# Substitutions in a minibinder against a Polyporaceae LRAT domain-containing protein

The target was an LRAT domain-containing protein from Polyporaceae, or possibly one domain of it. The site combined exposed strand residues with a neighbouring, highly charged helix. All structures and binding effects described here came from prediction, and none was measured in a laboratory.

Target sequence: MPVLPVYVAQYYVGHNSRGVLPYGWHIIVHVGFDERGEPVGHAYYVTGSTAKGWMFQVRRSTAYRSGSRYRGCSRVGTMDKGDLEELERQLSRAEIVNRESSWNYQSWACGALRRLHAQGFEIDDLVWRRMGAVMRGAEDVYNMEY

Starting binder, 86 residues: MLEEVLREAKDDIVSYEADIRDDRGWIRVKLKSRAAADAFRDLVIRIGYREAEKYPDSVLRIGLDQRDGGKTVVVLYSRDDEDFDF

In the starting model, binder helix 2 lay against the target helix spanning L84 to R93, while strand 3 and the preceding loop formed backbone hydrogen bonds with target F56 and V58. Each trial modified the best design so far, called the working design, and was compared with it.

## Helix 2 and its neighbouring strand

Trial 1 introduced A52K/I62E. Binder A52, in helix 2, had packed against target R60, and I62, in strand 3, had paired with the backbone of target F56. The predicted consequence was greatly weakened binding, with no reliable pose. Lysine may have been repelled by the arginine, or glutamate may have disturbed the pairing, but the effects were not separated.

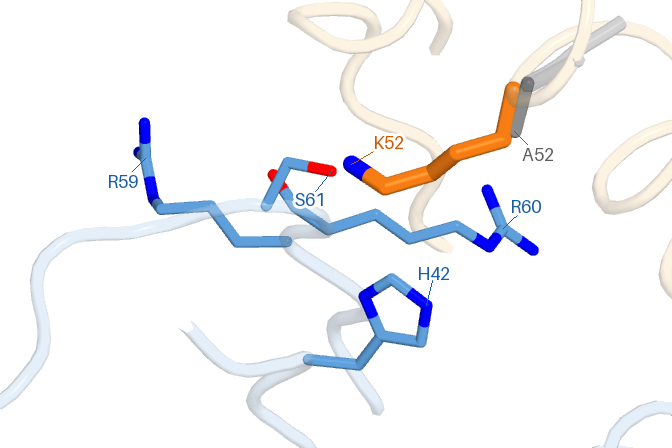
A52K near target R59, R60 and S61 in superimposed designs, with the old side chain gray, the new one orange and target residues blue. Each close-up shows one of several predicted models, with close polar atoms joined by dashes; the discussion ignores those that don't recur across predictions.

Trial 2 tested Y49Q in helix 2, where the tyrosine had rested on target L84. The variant was predicted to bind worse and could not be placed confidently. A flexible, polar glutamine probably covered the leucine less well than a ring did.

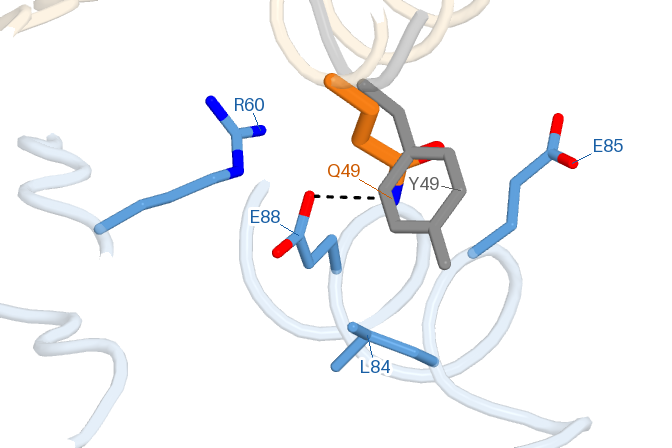
Y49Q with target R60, L84, E85 and E88.

Trial 3 made I45L in helix 2, whose isoleucine had packed against target E88, R89 and S92. This variant was likely to bind about as well as the working design and was not retained. Leucine only grazed those residues and target F56, V58 and R60, while binder Y49 gained contact with target R60. Similar size and hydrophobicity probably made the exchange tolerable.

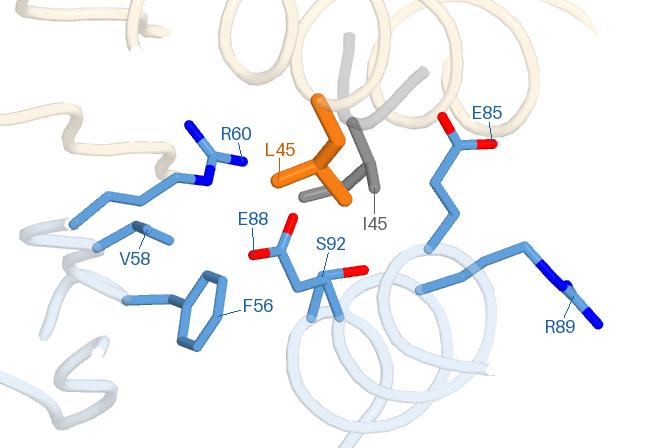
I45L with target F56, V58, R60, E88, R89 and S92.

Trial 4 replaced the tyrosine on target L84 again, with Y49H. The predicted consequence was preserved binding, and tyrosine stayed. Histidine packed against both L84 and E85 of the target, suggesting that a flat ring supplied what glutamine had lacked.

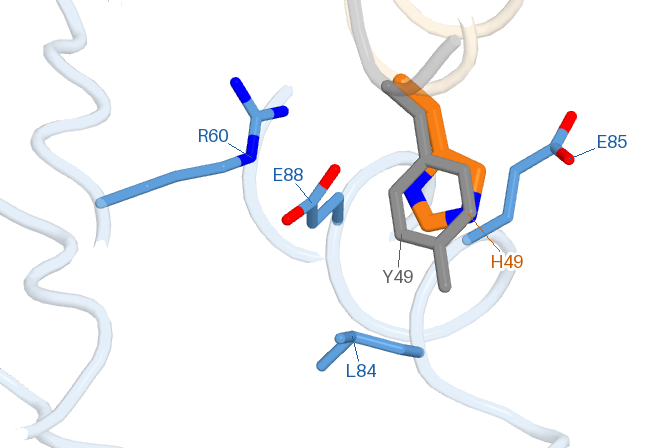
Y49H with target L84, E85 and E88.

Trial 5 placed I45Y at the contact with target E88, R89 and S92. The variant was predicted to bind far worse, and no dependable pose emerged. The space that had accepted leucine was probably too small for tyrosine.

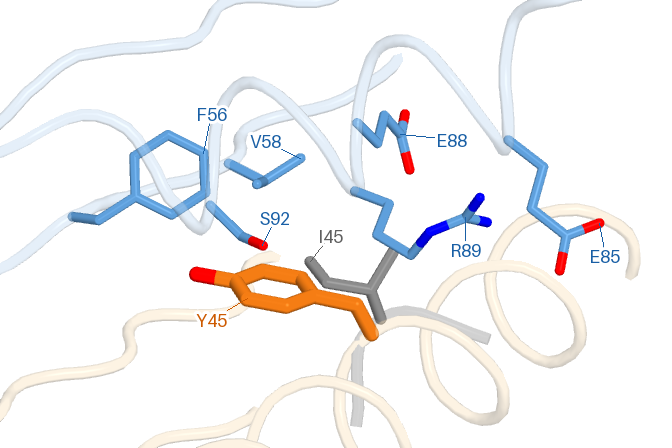
I45Y with target F56, E88, R89 and S92.

## Strand 3, helix 2 and the C-terminal loop

Trial 6 reversed a charge in strand 3 with R61E. The arginine had touched target T47, M55 and Q57, hydrogen bonding to the last. The variant was expected to bind about as avidly as the working design and was set aside. Glutamate kept the Q57 contacts, so positive charge appeared unnecessary. Binder P56 gained a backbone hydrogen bond to target S61, while binder L76 lost contact with target M55.

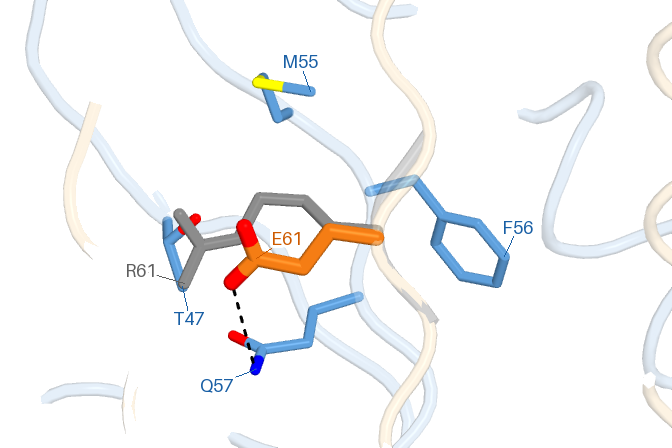
R61E with target T47, M55 and Q57.

Trial 7 tested I45T, again opposite target E88, R89 and S92. The predicted consequence was weakened binding, with an uncertain pose. Threonine is smaller and more polar than isoleucine or leucine and probably filled the space poorly.

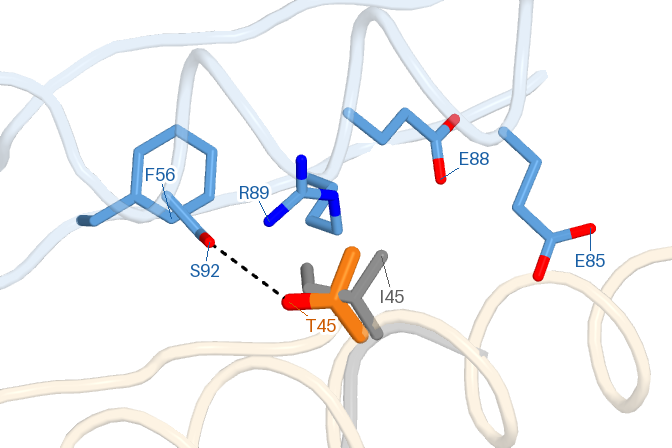
I45T with target E88, R89 and S92.

Trial 8 combined R61Y/F86Q, replacing the binder arginine on target T47, M55 and Q57 and the terminal phenylalanine on target H26. The variant was predicted to bind far worse and had no reliable placement. Either crowding at the strand or loss of the terminal ring could have contributed.

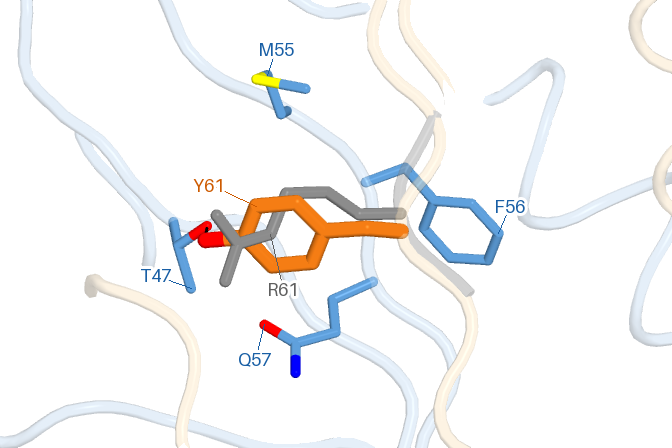
R61Y with target T47, M55 and Q57.

Trial 9 made E82D at a binder loop residue with no steady target contact. The variant was likely to bind about as well as the working design, which remained unchanged. Aspartate also made no lasting contact, as might be expected of a conservative exchange, although binder V59 stopped touching target R59.

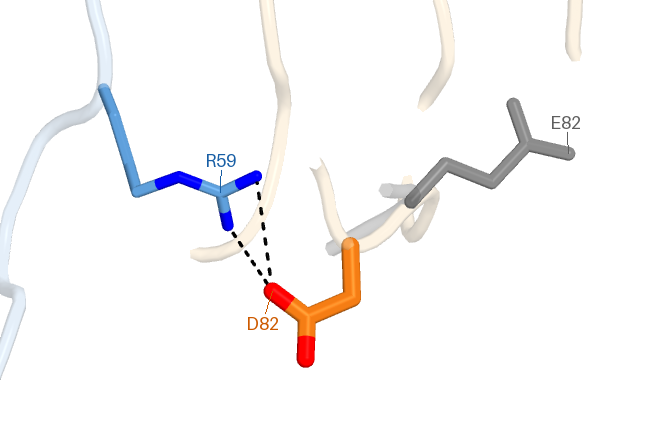
E82D with target R59.

## The strand pairing and the adjacent helix face

Trial 10 introduced L60G just before strand 3, where the leucine's backbone had hydrogen bonded to target V58. The predicted consequence was strengthened binding, and this became the working design. The pairing slid by two residues: binder G60 now bonded to target R60, I62 to target V58, and L64 to target F56, on which it also packed. Binder V59 lost its packing on target Q57 and R59, and binder R61 its packing on Q57. Glycine's flexibility or lack of a side chain may have permitted this longer pairing.

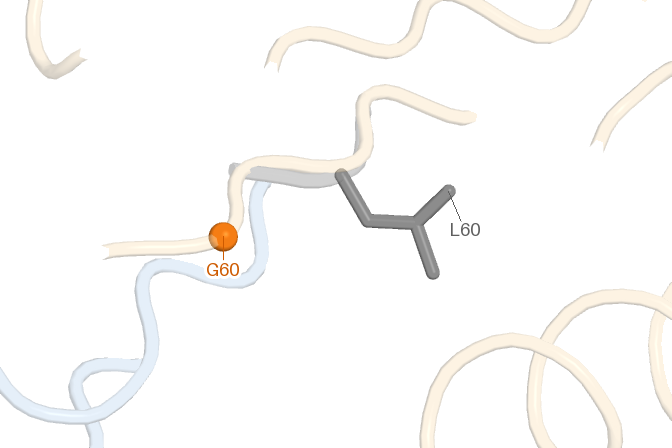
L60G in superimposed designs, with no target residue close enough to be drawn.

Trial 11 combined G48S/I62M. Binder G48, in helix 2, had made only glancing contact with target R60, and I62 had paired with target V58. The variant was predicted to bind better, and both substitutions were carried forward. Serine hydrogen bonded to target R60 through both backbone and side chain, while methionine kept the V58 pairing and added packing there. The new hydroxyl and the longer hydrophobic side chain could each have helped, but neither was tested alone.

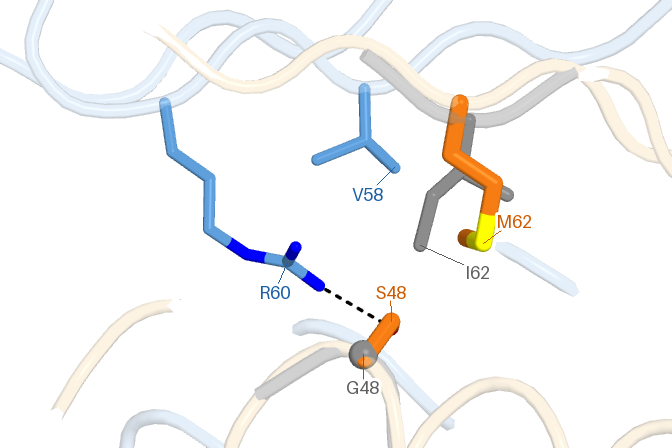
G48S and I62M with target V58 and R60.

## Contacts around target E85, F56 and R59

Trial 12 tested R46F/L64D. Binder R46, in helix 2, had packed against target E85, and L64 had both paired with and packed on target F56. The variant was likely to bind much less avidly than the working design, and its pose was unresolved. It removed a positive charge beside a glutamate and put a negative one beside an aromatic ring, either of which may have been costly.

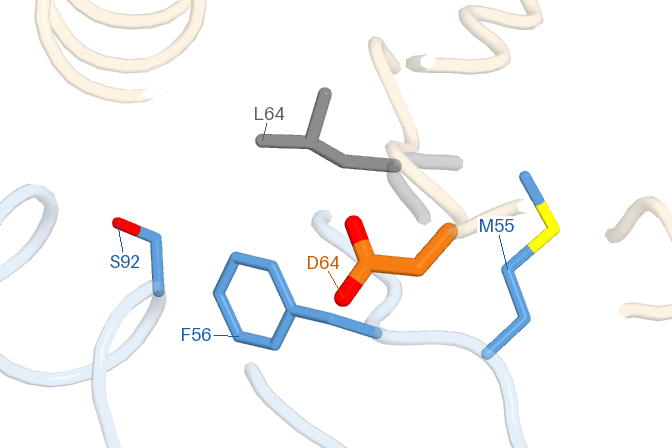
L64D with target M55, F56 and S92 in superimposed designs.

Trial 13 made Y49R, replacing a ring that now contacted target L84 and E85. The predicted consequence was greatly weakened binding, without a credible pose. Any attraction to E85 apparently failed to compensate for the lost ring, consistent with the glutamine and histidine results. Nearby target R60 may also have repelled the arginine.

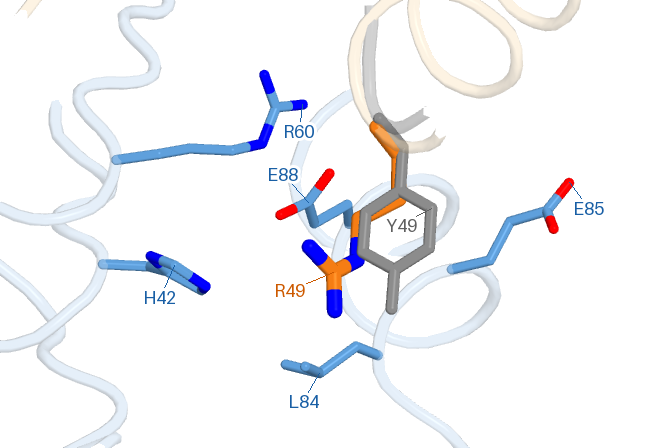
Y49R with target R60, L84, E85 and E88.

Trial 14 applied L64R to the leucine on target F56. The variant was predicted to bind far worse. Arginine made no steady target contact, and the pairing slipped back toward its starting register: binder G60 bonded to target V58 instead of R60, M62 lost V58, and binder V59 regained target Q57 and R59. Hydrophobic packing by L64 therefore appeared to anchor the longer pairing.

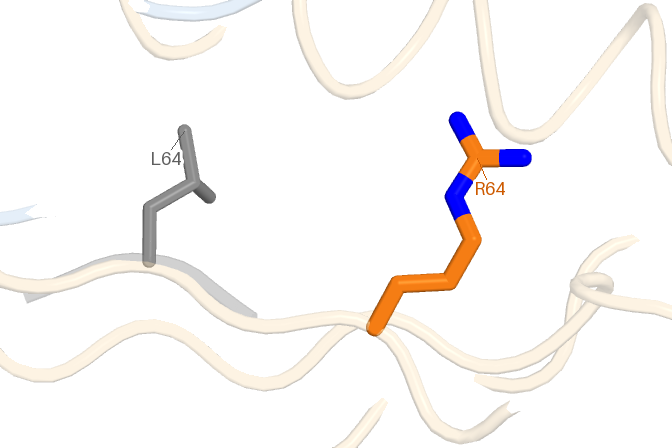
L64R in superimposed designs, with no target residue close enough to be drawn.

Trial 15 combined R61A/D81T. Binder R61 had packed against target R59 despite their like charges, and D81, in the C-terminal loop, had formed a salt bridge with that same residue. The variant was expected to bind about as well as the working design and was not adopted. Alanine only brushed target V58 and R59, and threonine made no steady contact. Binder D85 gained a salt bridge with target R59 and a hydrogen bond to target Y45, which, with the relieved repulsion, may have offset the losses.

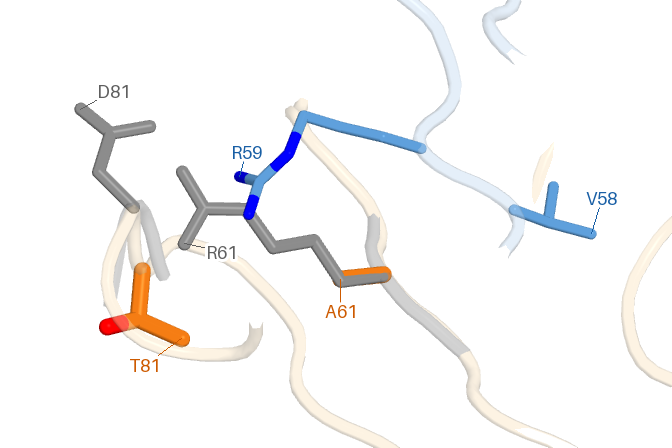
R61A and D81T with target V58 and R59.

## Helix 2 and the target F56 region

Trial 16 tested R46E at the arginine lying against target E85. The predicted consequence was greatly weakened binding. The binder adopted a different pose in which the glutamate had no steady target contact, plausibly because the two acidic side chains repelled each other.

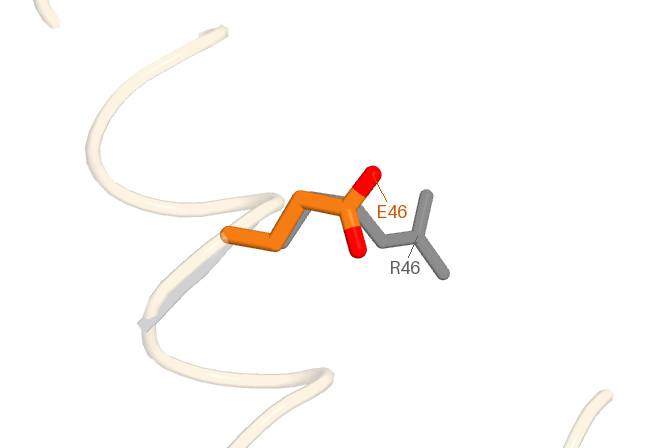
R46E in superimposed designs, with no target residue close enough to be drawn.

Trial 17 revisited I45L, with the isoleucine now packing against target E88 and S92. The variant was predicted to bind better and became the working design. The L45 backbone hydrogen bonded to target R60, and binder Y49, R61 and F84 gained packing on target R60, Q57 and R69, respectively. Binder R46 lost contact with target E85, while binder P56 and G60 lost backbone bonds to target S61 and R60. These mixed changes did not clearly explain the gain, but the contrast with trial 3 suggested that leucine's value depended on the intervening substitutions.

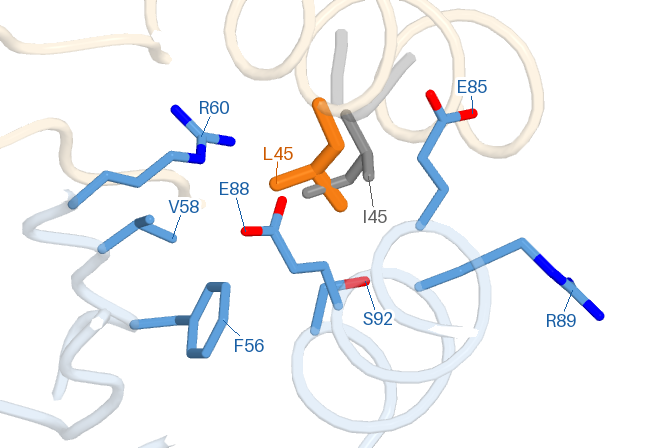
I45L with target F56, V58, R60, E88 and S92.

Trial 18 made L64Y at the leucine paired with and packed against target F56. The variant was likely to bind much less avidly than the working design. Tyrosine still touched F56 but lost the backbone pairing. Binder L45 and A52 also lost their contacts with target R60, and binder R61 lost target Q57. The larger ring may have wedged the strands apart.

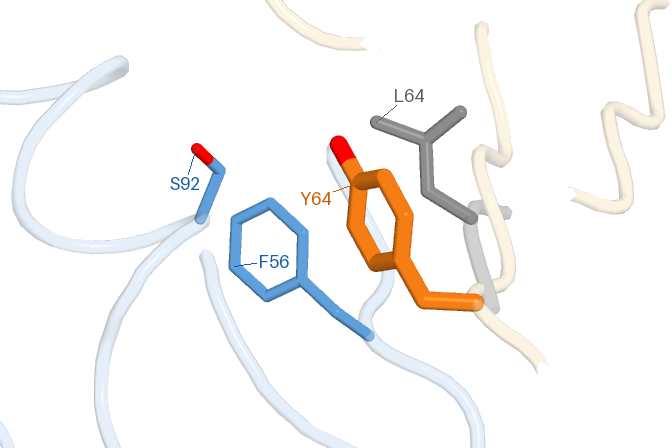
L64Y with target F56 and S92 in superimposed designs.

## The interface as a whole

The best design came from trial 17 and carried I45L/G48S/L60G/I62M. It was predicted to bind far better than the starting design, with a confidently modelled interface.

Final sequence: MLEEVLREAKDDIVSYEADIRDDRGWIRVKLKSRAAADAFRDLVLRISYREAEKYPDSVGRMGLDQRDGGKTVVVLYSRDDEDFDF

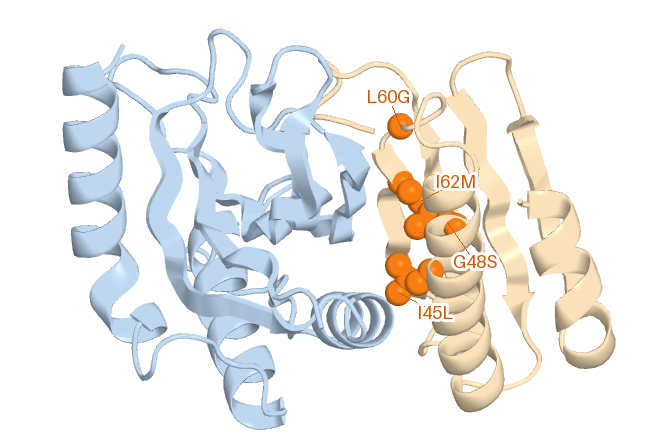
The final complex, with the target pale blue, the binder pale orange and side chains differing from the start as orange spheres.

The predictions favored a binder strand paired with the target's exposed edge, with M62 against target V58 and L64 against target F56. Glycine at binder position 60 favored this register, and position 64 was best served by leucine rather than a charged residue or a larger ring.

On helix 2, they favored a medium-sized aliphatic residue at position 45, preferably leucine in the final context, and a ring at position 49 over target L84. Small residues suited the approach to target R60, where binder S48 hydrogen bonded and A52 packed, although neither was tested in isolation. Basic binder R46 and R50 lay near target E85, with R50 forming a salt bridge, while binder D42 paired with target R93. Binder positions 61, 81 and 82 tolerated some change. The substitutions to avoid, according to the predictions, were tyrosine or threonine at 45, glutamate at 46, glutamine or arginine at 49, and arginine or tyrosine at 64.